# Varying an antibody Fv against a LytTR-type domain protein

The target is an HTH LytTR-type domain-containing protein from Cytophagales.

Target sequence: MIKINYPQSNEILFLRGDINYTEFHLVDGKKVVSSFTLLRHQEKLGGFIRVSKNHLVNPEYVEEMELFGVYASLKMANGNLLKISRRRINYVKNSISIIK

Starting Fv, with the heavy chain (HC) and light chain (LC) each numbered sequentially: VH: EVQLVESGAEVKKPGSSVKVSCKASGGNFRTMRFSWVRQAPGQGLEWMGRILVRPDFTDYAQKFQGRVTITADESTSTAYMELSSLRSEDTAVYYCARQKKVGLRAYLAYWGQGTTVTVSS VL: QSALTQPASVSGSLGQSVTISCTGTSSDGGGLDFVSWYQQHPGKAPNLMIYLTERASGVSNRFSGSKSGNTASLTISGLQAEDEADYYCSSYLYGSRIVFGGGTKLTVL

Here is the predicted structure of the unmutated complex.
């Protein structure tokens, strides 16, 4: 059960999941903890992009995608670098690209 | 409707600093992104840098790295650009602009009226 | 020097059409699939006209944007005296930094 007001999507930078809980990392630097899994939140947060086992990102706050051979990272608006799992690189790239 | 109102014209001596303000209205300030752009007399537009109000994140053009500081004050819904160690070449009109994104791409949707800064002895 | 190249000037007669080009390089142009266009009248701030191929709110349908390869174009049809202004294309560098073309002065004859 989420015991707090669910953050507005424009206030969320990214979510970080663990086995039994999820952290919301907010634009004001606060963290909110949920007892739901990252997958559950992914189902509710349309448009957010799963970049790894542990991270679900708000594409509105992705500033850059860095490619280094077979590896890639997203630079978030707060300066954090979030590693993209290798199998998700093409999916993430297509998800954040401009569509003409 | 988004409006950006900049501070008034300034005359500065070489070696001093200037701080231009940009008051925003018509939206949620804490989610806004701002760019600063300058234009020397008879010249083109030159991007100086940007800020996201939250999270407080700045990025500066290489040319201005070390001399420019961009900040925002949520309590007054005002963005600021400060340029230090002024030279005569810094004489220009300084614009704030509300930056928007499509994917990773950026564009400047709304512009302030500009602040003339004159640097002379 | 700008990574985006525009002609220094173009001219057209009232009622005609004019096209302003904006050319980047594939190594520098970073996002030439995304170009925005700004109009600036003398003594005034720039005003957003086109982002990619979409007109900004309130912009006449006489203005249209297109691209082909490494070149973006702004086309103004049915030229009016008020269209006389400077026009800038803009794109981004890698890392979401913004770059402008050198500007094009449009003279309406």
């Amino acid at each position: 059960m989420i015991k707090i007001n669910y953050p507005q999507s424009n206030e969320i930078l990214f979510l970080r999941g663990d086995i039994n809980y999820t952290e919301f990392h907010l634009v004001d630097g606060k963290k909110v903890v949920s007892s739901f899994t990252l997958l559950r939140h992914q189902e509710k947060l349309g448009g957010f992009i799963r970049v790894s086992k542990n991270h679900l990102v708000n594409p509105e706050y992705v500033e850059e995608m860095e490619l280094f051979g077979v590896y890639a990272s997203l630079k978030m608006a707060n300066g954090n670098l979030l590693k993209i799992s290798r199998r998700r690189i093409n999916y993430v790239k297509n998800s954040i690209s401009i569509i003409k | 409707e988004v409006q950006l109102v900049e501070s008034g014209a300034e005359v500065k001596k070489p070696g001093s600093s200037v701080k231009v303000s940009c008051k925003a209205s018509g939206g949620n300030f804490r989610t806004m992104r701002f760019s600063w752009v300058r234009q020397a007399p008879g010249q083109g537009l030159e991007w100086m840098g940007r800020i996201l109000v939250r999270p407080d994140f700045t990025d500066y053009a290489q040319k201005f790295q070390g001399r420019v500081t961009i900040t925002a004050d949520e309590s007054t819904s005002t963005a600021y650009m400060e340029l230090s160690s002024l030279r005569s070449e810094d004489t220009a009109v300084y614009y704030c602009a509300r930056q928007k994104k499509v994917g990773l791409r950026a564009y400047l949707a709304y512009w302030g009226q500009g602040t003339t800064v004159t640097v002379s002895s | 020097q700008s990574a985006l190249t525009q002609p220094a000037s173009v001219s057209g007669s009232l009622g005609q059409s004019v096209t302003i080009s904006c050319t980047g390089t594939s190594s520098d142009g970073g996002g030439l699939d995304f170009v925005s266009w700004y109009q600036q009248h003398p003594g005034k701030a720039p005003n957003l006209m086109i982002y990619l191929t979409e007109r900004a709110s309130g912009v006449s349908n006489r203005f249209s944007g297109s691209k082909s390869g490494n070149t973006a174009s702004l086309t103004i049809s049915g030229l009016q005296a008020e269209d006389e202004a400077d026009y800038y294309c803009s794109s981004y560098l890698y890392g979401s930094r913004i770059v402008f073309g050198g500007g094009t002065k449009l003279t309406v004859l």

All structures and outcomes here are computed predictions, and none has been checked by experiment.

1. What does HC Arg105→Leu / LC Phe34→Leu do to the starting design? The predicted effect is neutral, so the start remains the current lead. HC Arg105 only grazes target Ile98, and neither LC Phe34 nor either new leucine keeps a steady contact, so there seems little to lose or gain.

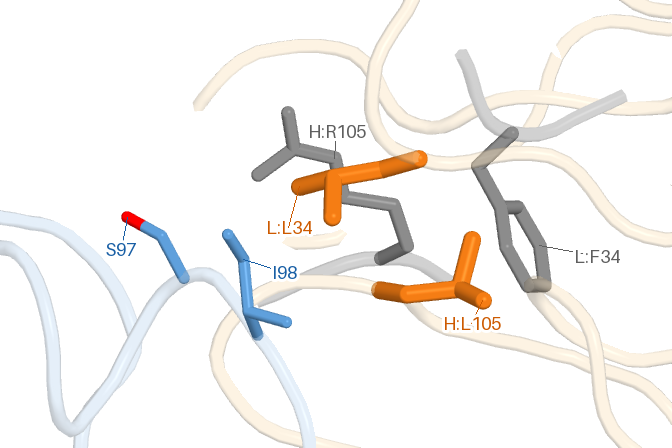
HC Arg105→Leu / LC Phe34→Leu with target Ser97 and Ile98, showing old side chains in gray, new ones in orange and target residues in blue. Dashes in these pictures mark polar contacts in a single prediction; the text counts only contacts that most of the models share.

2. How does HC Thr31→Ile / HC Arg33→Ile fare? Its predicted effect is strongly negative. In the current lead, HC Thr31 brushes target Asn10, Glu11 and Tyr61, while HC Arg33 forms a salt bridge with target Glu63 and a hydrogen bond to the backbone of Glu60. An isoleucine side chain can make neither bond, a plausible cause, though the changes come together and the variant cannot be placed reliably on the target.

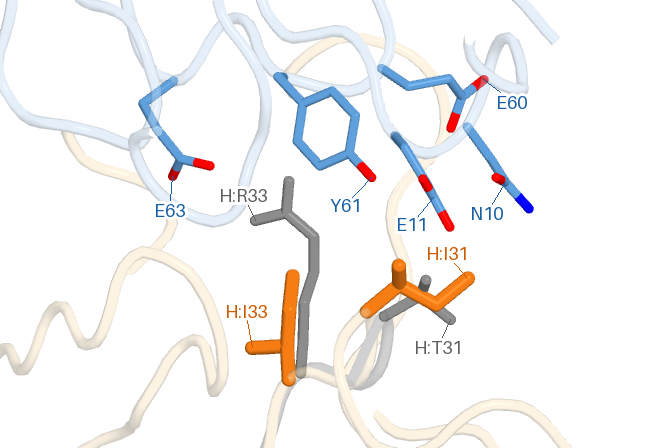
HC Thr31→Ile / HC Arg33→Ile with target Asn10, Glu11, Glu60, Tyr61 and Glu63.

3. What happens with HC Arg50→Asn? The predicted effect is neutral, and the change is not kept. The salt bridge from HC Arg50 to target Glu63 disappears, as does the bond from HC Arg33 to target Glu60. New contacts may compensate: HC Asn28 hydrogen-bonds to target Glu11, HC Leu52 rests against target Tyr61, and HC Phe57 against target Glu63.

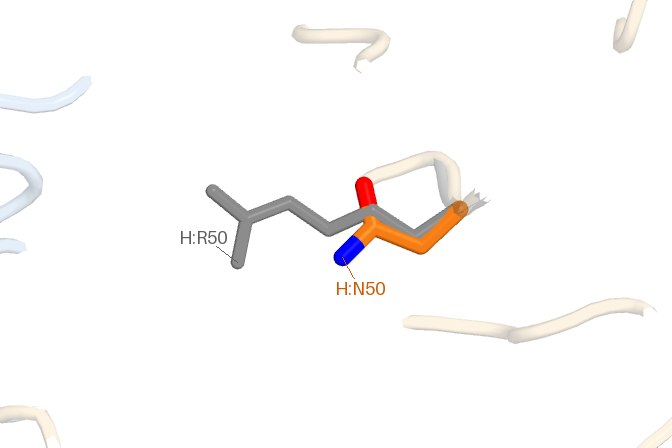
HC Arg50→Asn, with the old binder laid onto the new pose and no target residue near enough to draw.

4. Does HC Lys101→Arg / HC Gly103→Arg make a difference? The predicted effect is negligible, so the current lead stays. HC Lys101 bonds to the backbone of target Val62; arginine also reaches the backbones of Pro59 and Glu60 and pairs with Glu63. HC Arg103 bonds to the backbone of target Ser95 and packs against Ile96, which glycine only skims. Elsewhere, HC Leu52 gains packing with target Tyr61 and HC Arg54 loses it with target Asp28. Extra contacts need not make a better design.

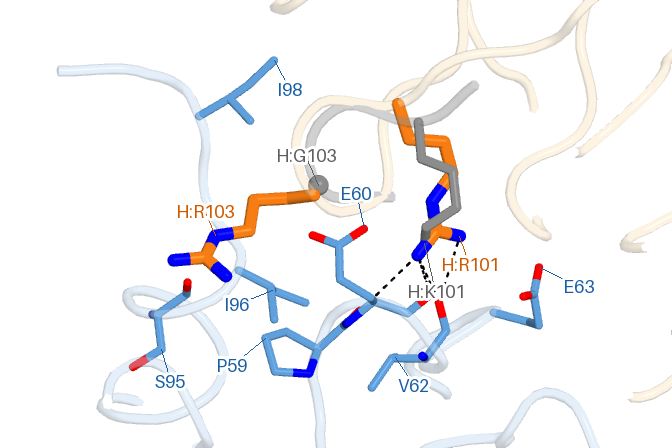
HC Lys101→Arg / HC Gly103→Arg with target Pro59, Glu60, Val62, Glu63, Ser95 and Ile96.

5. What comes of HC Phe57→Thr / LC Tyr94→Ser? The predicted effect is positive, and this variant becomes the current lead. LC Ser94 keeps the tyrosine's packing against target Glu64 and adds a hydrogen bond, suggesting that its hydroxyl is better placed for the carboxylate. HC position 57 goes from lightly touching target Glu63 and Ala77 to brushing Ala77 alone. Either change could be responsible.

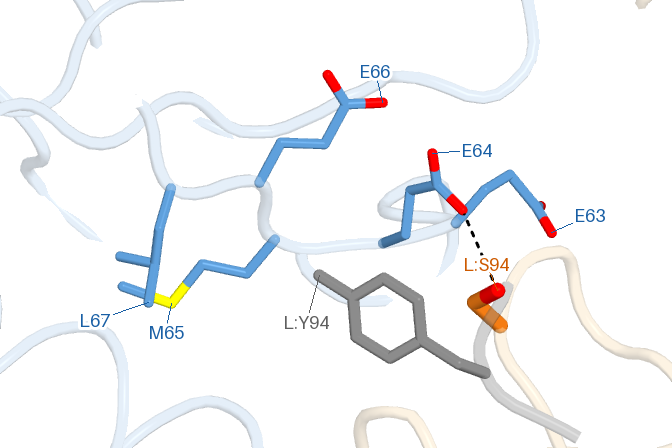
LC Tyr94→Ser beside the target stretch from Glu63 to Leu67.

6. Where does HC Pro55→Thr / HC Val102→Leu take the design? The pair has a large negative predicted effect. The ring of HC Pro55 nestles among target Leu13, Val27, Tyr61, Ala77 and Asn78, whereas threonine holds only Val27 and Tyr61. HC Val102 packs against target Ile99, but leucine merely grazes Ile98. Both sites lose nonpolar packing, which new contacts from HC Arg54 to target Asn10 and Tyr61 apparently cannot offset.

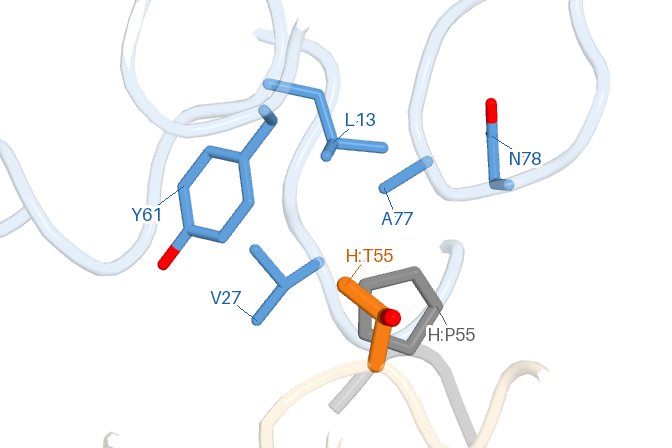
HC Pro55→Thr among target Leu13, Val27, Tyr61, Ala77 and Asn78.

7. What about HC Thr57→Ile / LC Leu52→Ile? Here the predicted effect is negative. The contacts do not explain why: before and after, HC position 57 skims target Ala77 and LC position 52 lies against target Ile99.

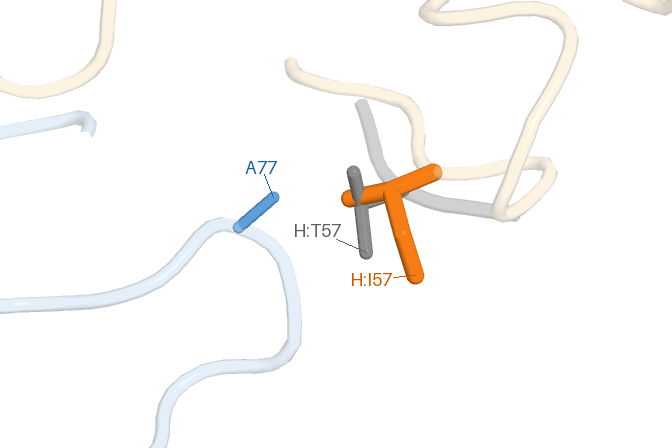
HC Thr57→Ile next to target Ala77.

8. How does the design respond to HC Arg33→Ile / HC Thr57→Val? The predicted effect is sharply negative. HC Ile33 has no lasting contact, giving up the arginine's salt bridge to target Glu63 and its bond to the Glu60 backbone. HC Val57, like threonine, stays marginal, near target Ala77 and Asn78. Both variants carrying HC Ile33 fall far behind, which points to the lost arginine without isolating it.

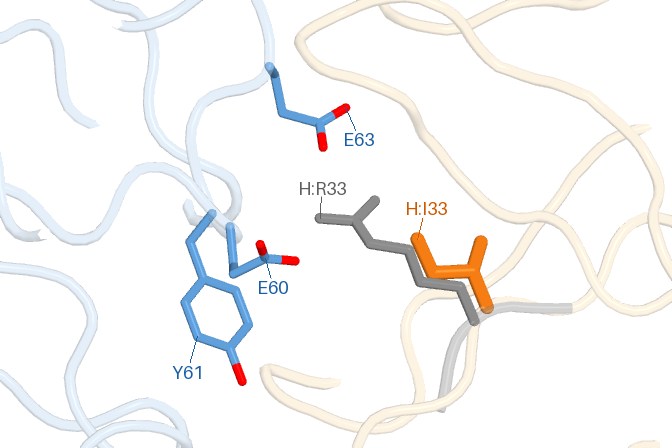
HC Arg33→Ile with target Glu60, Tyr61 and Glu63.

9. What follows from HC Arg105→Lys / LC Leu52→Asp? A positive predicted effect makes this the current lead. HC Arg105 packs against target Ser97 and bonds to its backbone, while lysine hardly reaches it. LC Asp52 gives up the leucine's packing against target Ile99. Since both positions lose contact, these interactions do not account for the gain.

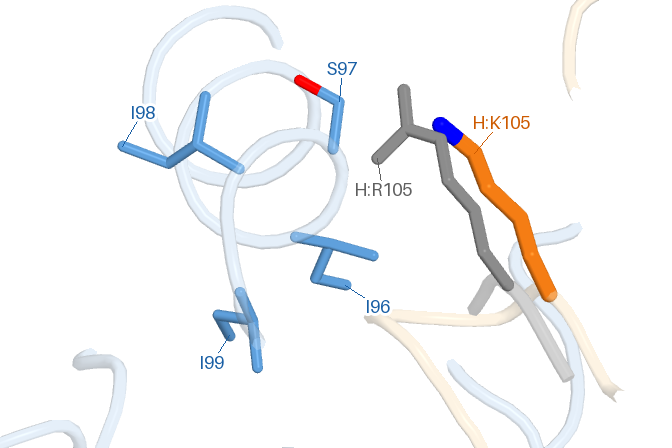
HC Arg105→Lys beside target Ile96, Ser97, Ile98 and Ile99.

10. How does HC Arg54→Trp / HC Val102→Arg compare? Its predicted effect is strongly negative. HC Arg54 lies against target Val27 and forms a salt bridge with Asp28, while HC Val102 just touches target Ile99 and Lys100. The variant has no dependable modelled position, so causes are tentative: bulky tryptophan cannot pair with the acid, and the new arginine might be repelled by target Lys100.

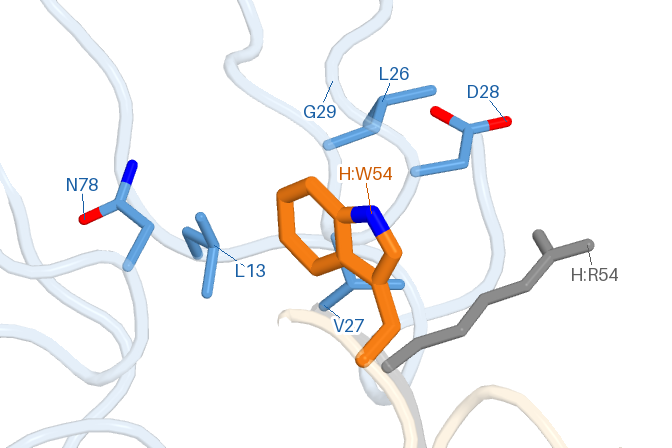
HC Arg54→Trp with target Leu13, Val27, Asp28 and Asn78.

11. What is the result of HC Arg30→Ser / HC Gly103→Asn? The predicted effect is negative by a wide margin. HC Ser30 loses the arginine's salt bridge to target Glu11. In the current lead, HC Gly103 shares a backbone-to-backbone hydrogen bond with target Ile99, but asparagine only brushes Ile96 and Ile98. Either loss could matter, and this trial cannot separate them.

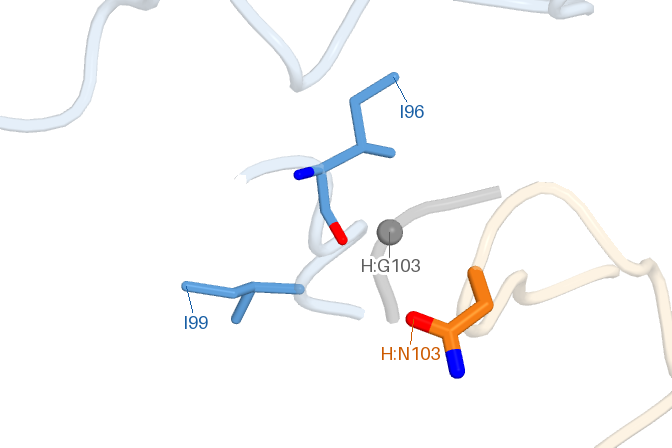
HC Gly103→Asn near target Ile96 and Ile99.

12. What does LC Ser96→Asp do? This change has a strongly negative predicted effect. Serine hydrogen-bonds to target Glu63, whereas aspartate puts a negative charge beside that acid. Repulsion is the likely cause, and the disturbance seems to spread: HC Lys101 loses its salt bridge to target Glu63, and HC Thr57 its bond to the backbone of target Ala77.

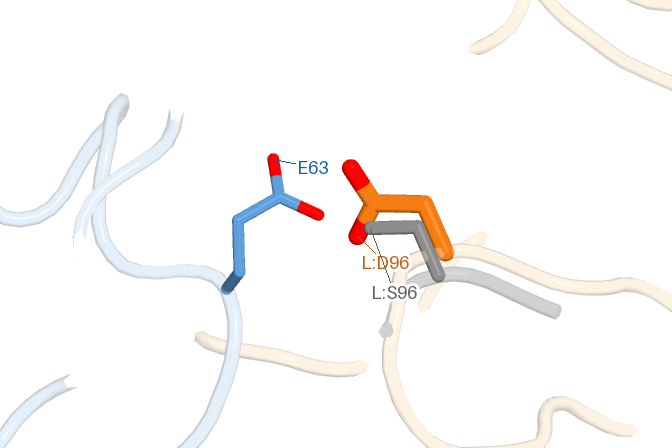
LC Ser96→Asp beside target Glu63.

13. How does HC Thr31→Ser / HC Gly103→Ser turn out? The predicted effect is heavily negative. Without the threonine's methyl group, HC position 31 no longer packs against target Asn10. HC Ser103 bonds to the backbone of target Ser97 in place of glycine's link to Ile99, and HC Arg33 loses its bond to target Glu60. Even small side chains may shift these loops, though each change's share is unknown.

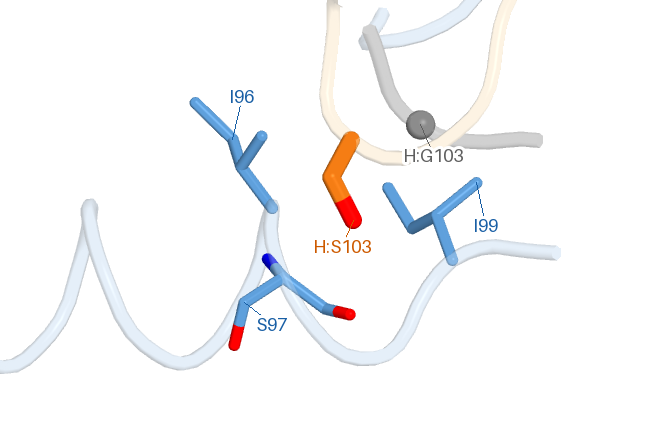
HC Gly103→Ser with target Ile96, Ser97 and Ile99.

14. What happens when HC Lys101→Arg is made alone? The predicted effect is neutral, and lysine stays. Both residues bond to the backbone of target Val62 and form a salt bridge with Glu63, and arginine adds a bond to the Glu60 backbone. Either long, positive side chain appears to suit this acidic stretch.

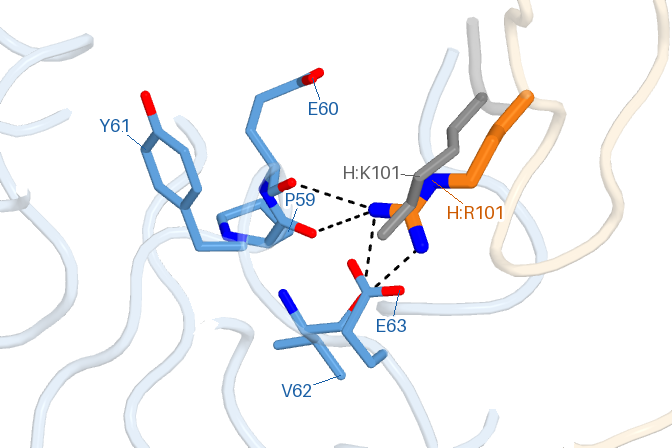
HC Lys101→Arg along the target stretch from Pro59 to Glu63.

15. What comes of HC Arg54→Lys / HC Gly103→Asn? Together they have a negative predicted effect. HC Lys54 still rests on target Val27 but, despite its charge, misses the salt bridge to Asp28. HC Asn103 trades glycine's backbone bond with target Ile99 for packing against Ser97. Packing is also lost between HC Thr31 and target Asn10, and between HC Leu104 and target Glu63. Neither change can be singled out.

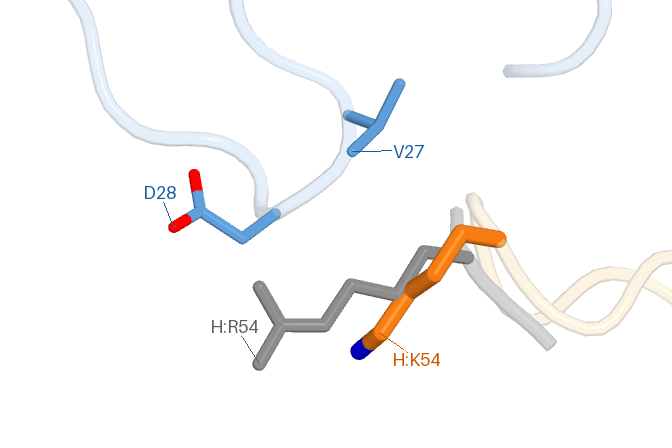
HC Arg54→Lys with target Val27 and Asp28.

16. Does HC Arg30→Lys alter the picture? Its predicted effect is essentially nil, so arginine is retained. Lysine loses the salt bridge to target Glu11 and finds no stable partner. That bridge therefore looks dispensable, at least while the positive charge remains, and its loss alone probably does not explain trial 11.

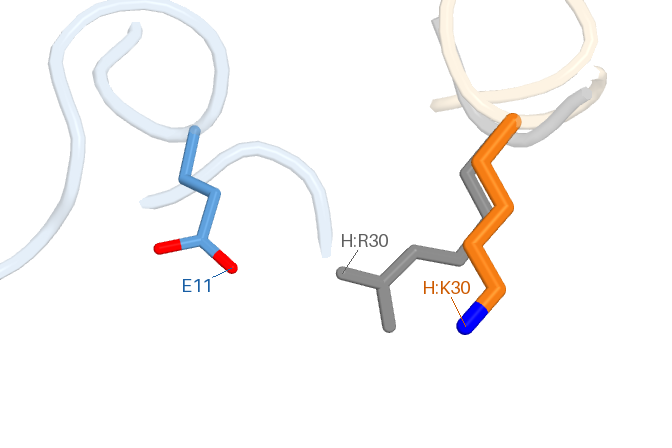
HC Arg30→Lys near target Glu11.

17. How does HC Pro55→Asp fare? The predicted effect is strongly negative. Proline sits against target Ala77 and Asn78 in the current lead, while the variant cannot be positioned with confidence. A carboxylate is probably a poor match for the largely nonpolar patch around target Leu13, Val27 and Ala77, and removing the proline ring may also loosen the binder's loop.

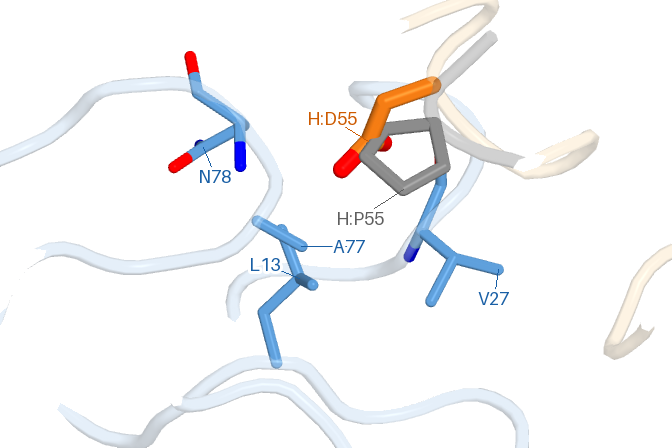
HC Pro55→Asp, laid onto the earlier design's pose, with target Leu13, Val27, Ala77 and Asn78.

18. What is the result of LC Ser96→Gly? The predicted effect is positive, and the variant becomes the current lead. Glycine gives up the serine's hydrogen bond to target Glu63, and HC Lys101 loses its salt bridge to the same residue. In exchange, HC Pro55 gains packing against target Leu13 and Tyr61, and HC Lys101 bonds to the backbone of target Pro59. Removing the side chain may let the heavy chain settle more snugly.

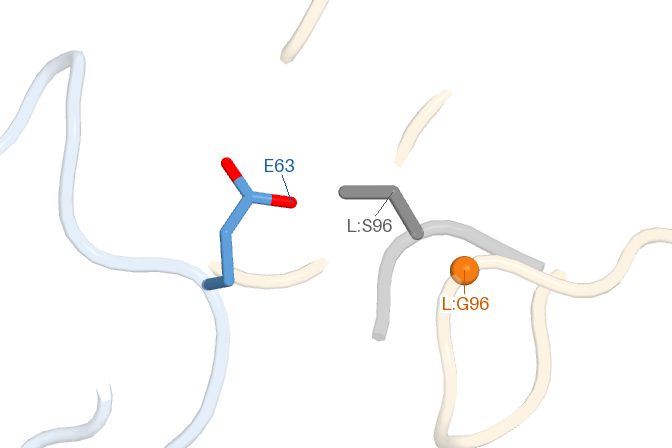
LC Ser96→Gly beside target Glu63.

The best design overall is the one from trial 18, which carries HC Phe57→Thr / HC Arg105→Lys / LC Leu52→Asp / LC Tyr94→Ser / LC Ser96→Gly. Relative to the start, the combined predicted effect is strongly positive, and the interface is modelled with confidence.

Final sequence: VH: EVQLVESGAEVKKPGSSVKVSCKASGGNFRTMRFSWVRQAPGQGLEWMGRILVRPDTTDYAQKFQGRVTITADESTSTAYMELSSLRSEDTAVYYCARQKKVGLKAYLAYWGQGTTVTVSS VL: QSALTQPASVSGSLGQSVTISCTGTSSDGGGLDFVSWYQQHPGKAPNLMIYDTERASGVSNRFSGSKSGNTASLTISGLQAEDEADYYCSSYLSGGRIVFGGGTKLTVL

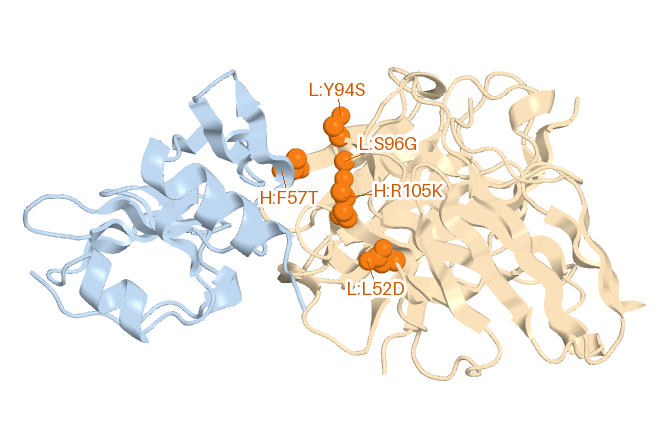
The whole final complex, with the target in pale blue, the binder in pale orange and side chains that differ from the start as orange spheres.

Against this target, the predictions favor long, positive side chains facing its acidic stretch from Pro59 to Glu64. In the final design, HC Arg33 and HC Arg50 pair with target Glu63, while HC Arg33 and HC Lys101 bond to the nearby target backbone. Arginine at HC position 33 appears important, whereas HC position 50 tolerates asparagine and HC position 101 takes lysine or arginine. Either basic residue also serves at HC position 30, near target Glu11.

They also favor close packing, with HC Pro55 in the patch formed by target Leu13, Val27, Tyr61, Ala77 and Asn78, and HC Arg54 alongside on target Val27. HC Thr31 rests on target Asn10, and HC Leu104, never varied, covers target Val62, Glu64 and Ile96. Small residues are preferred around these contacts: glycine at LC position 96 and, as a pair, LC Ser94 with HC Thr57, which bonds to the backbone of target Ala77.

The clearest things to avoid are aspartate at LC position 96, beside target Glu63, and aspartate in place of HC Pro55. On the less direct evidence of paired changes, the predictions also disfavor isoleucine at HC position 33 and replacements for HC Thr31, Arg54, Thr57 or Val102. HC Gly103 is likewise safer kept: a variant with arginine there is neutral in the starting design, but those with asparagine or serine fall behind a lead in which glycine bonds to target Ile99.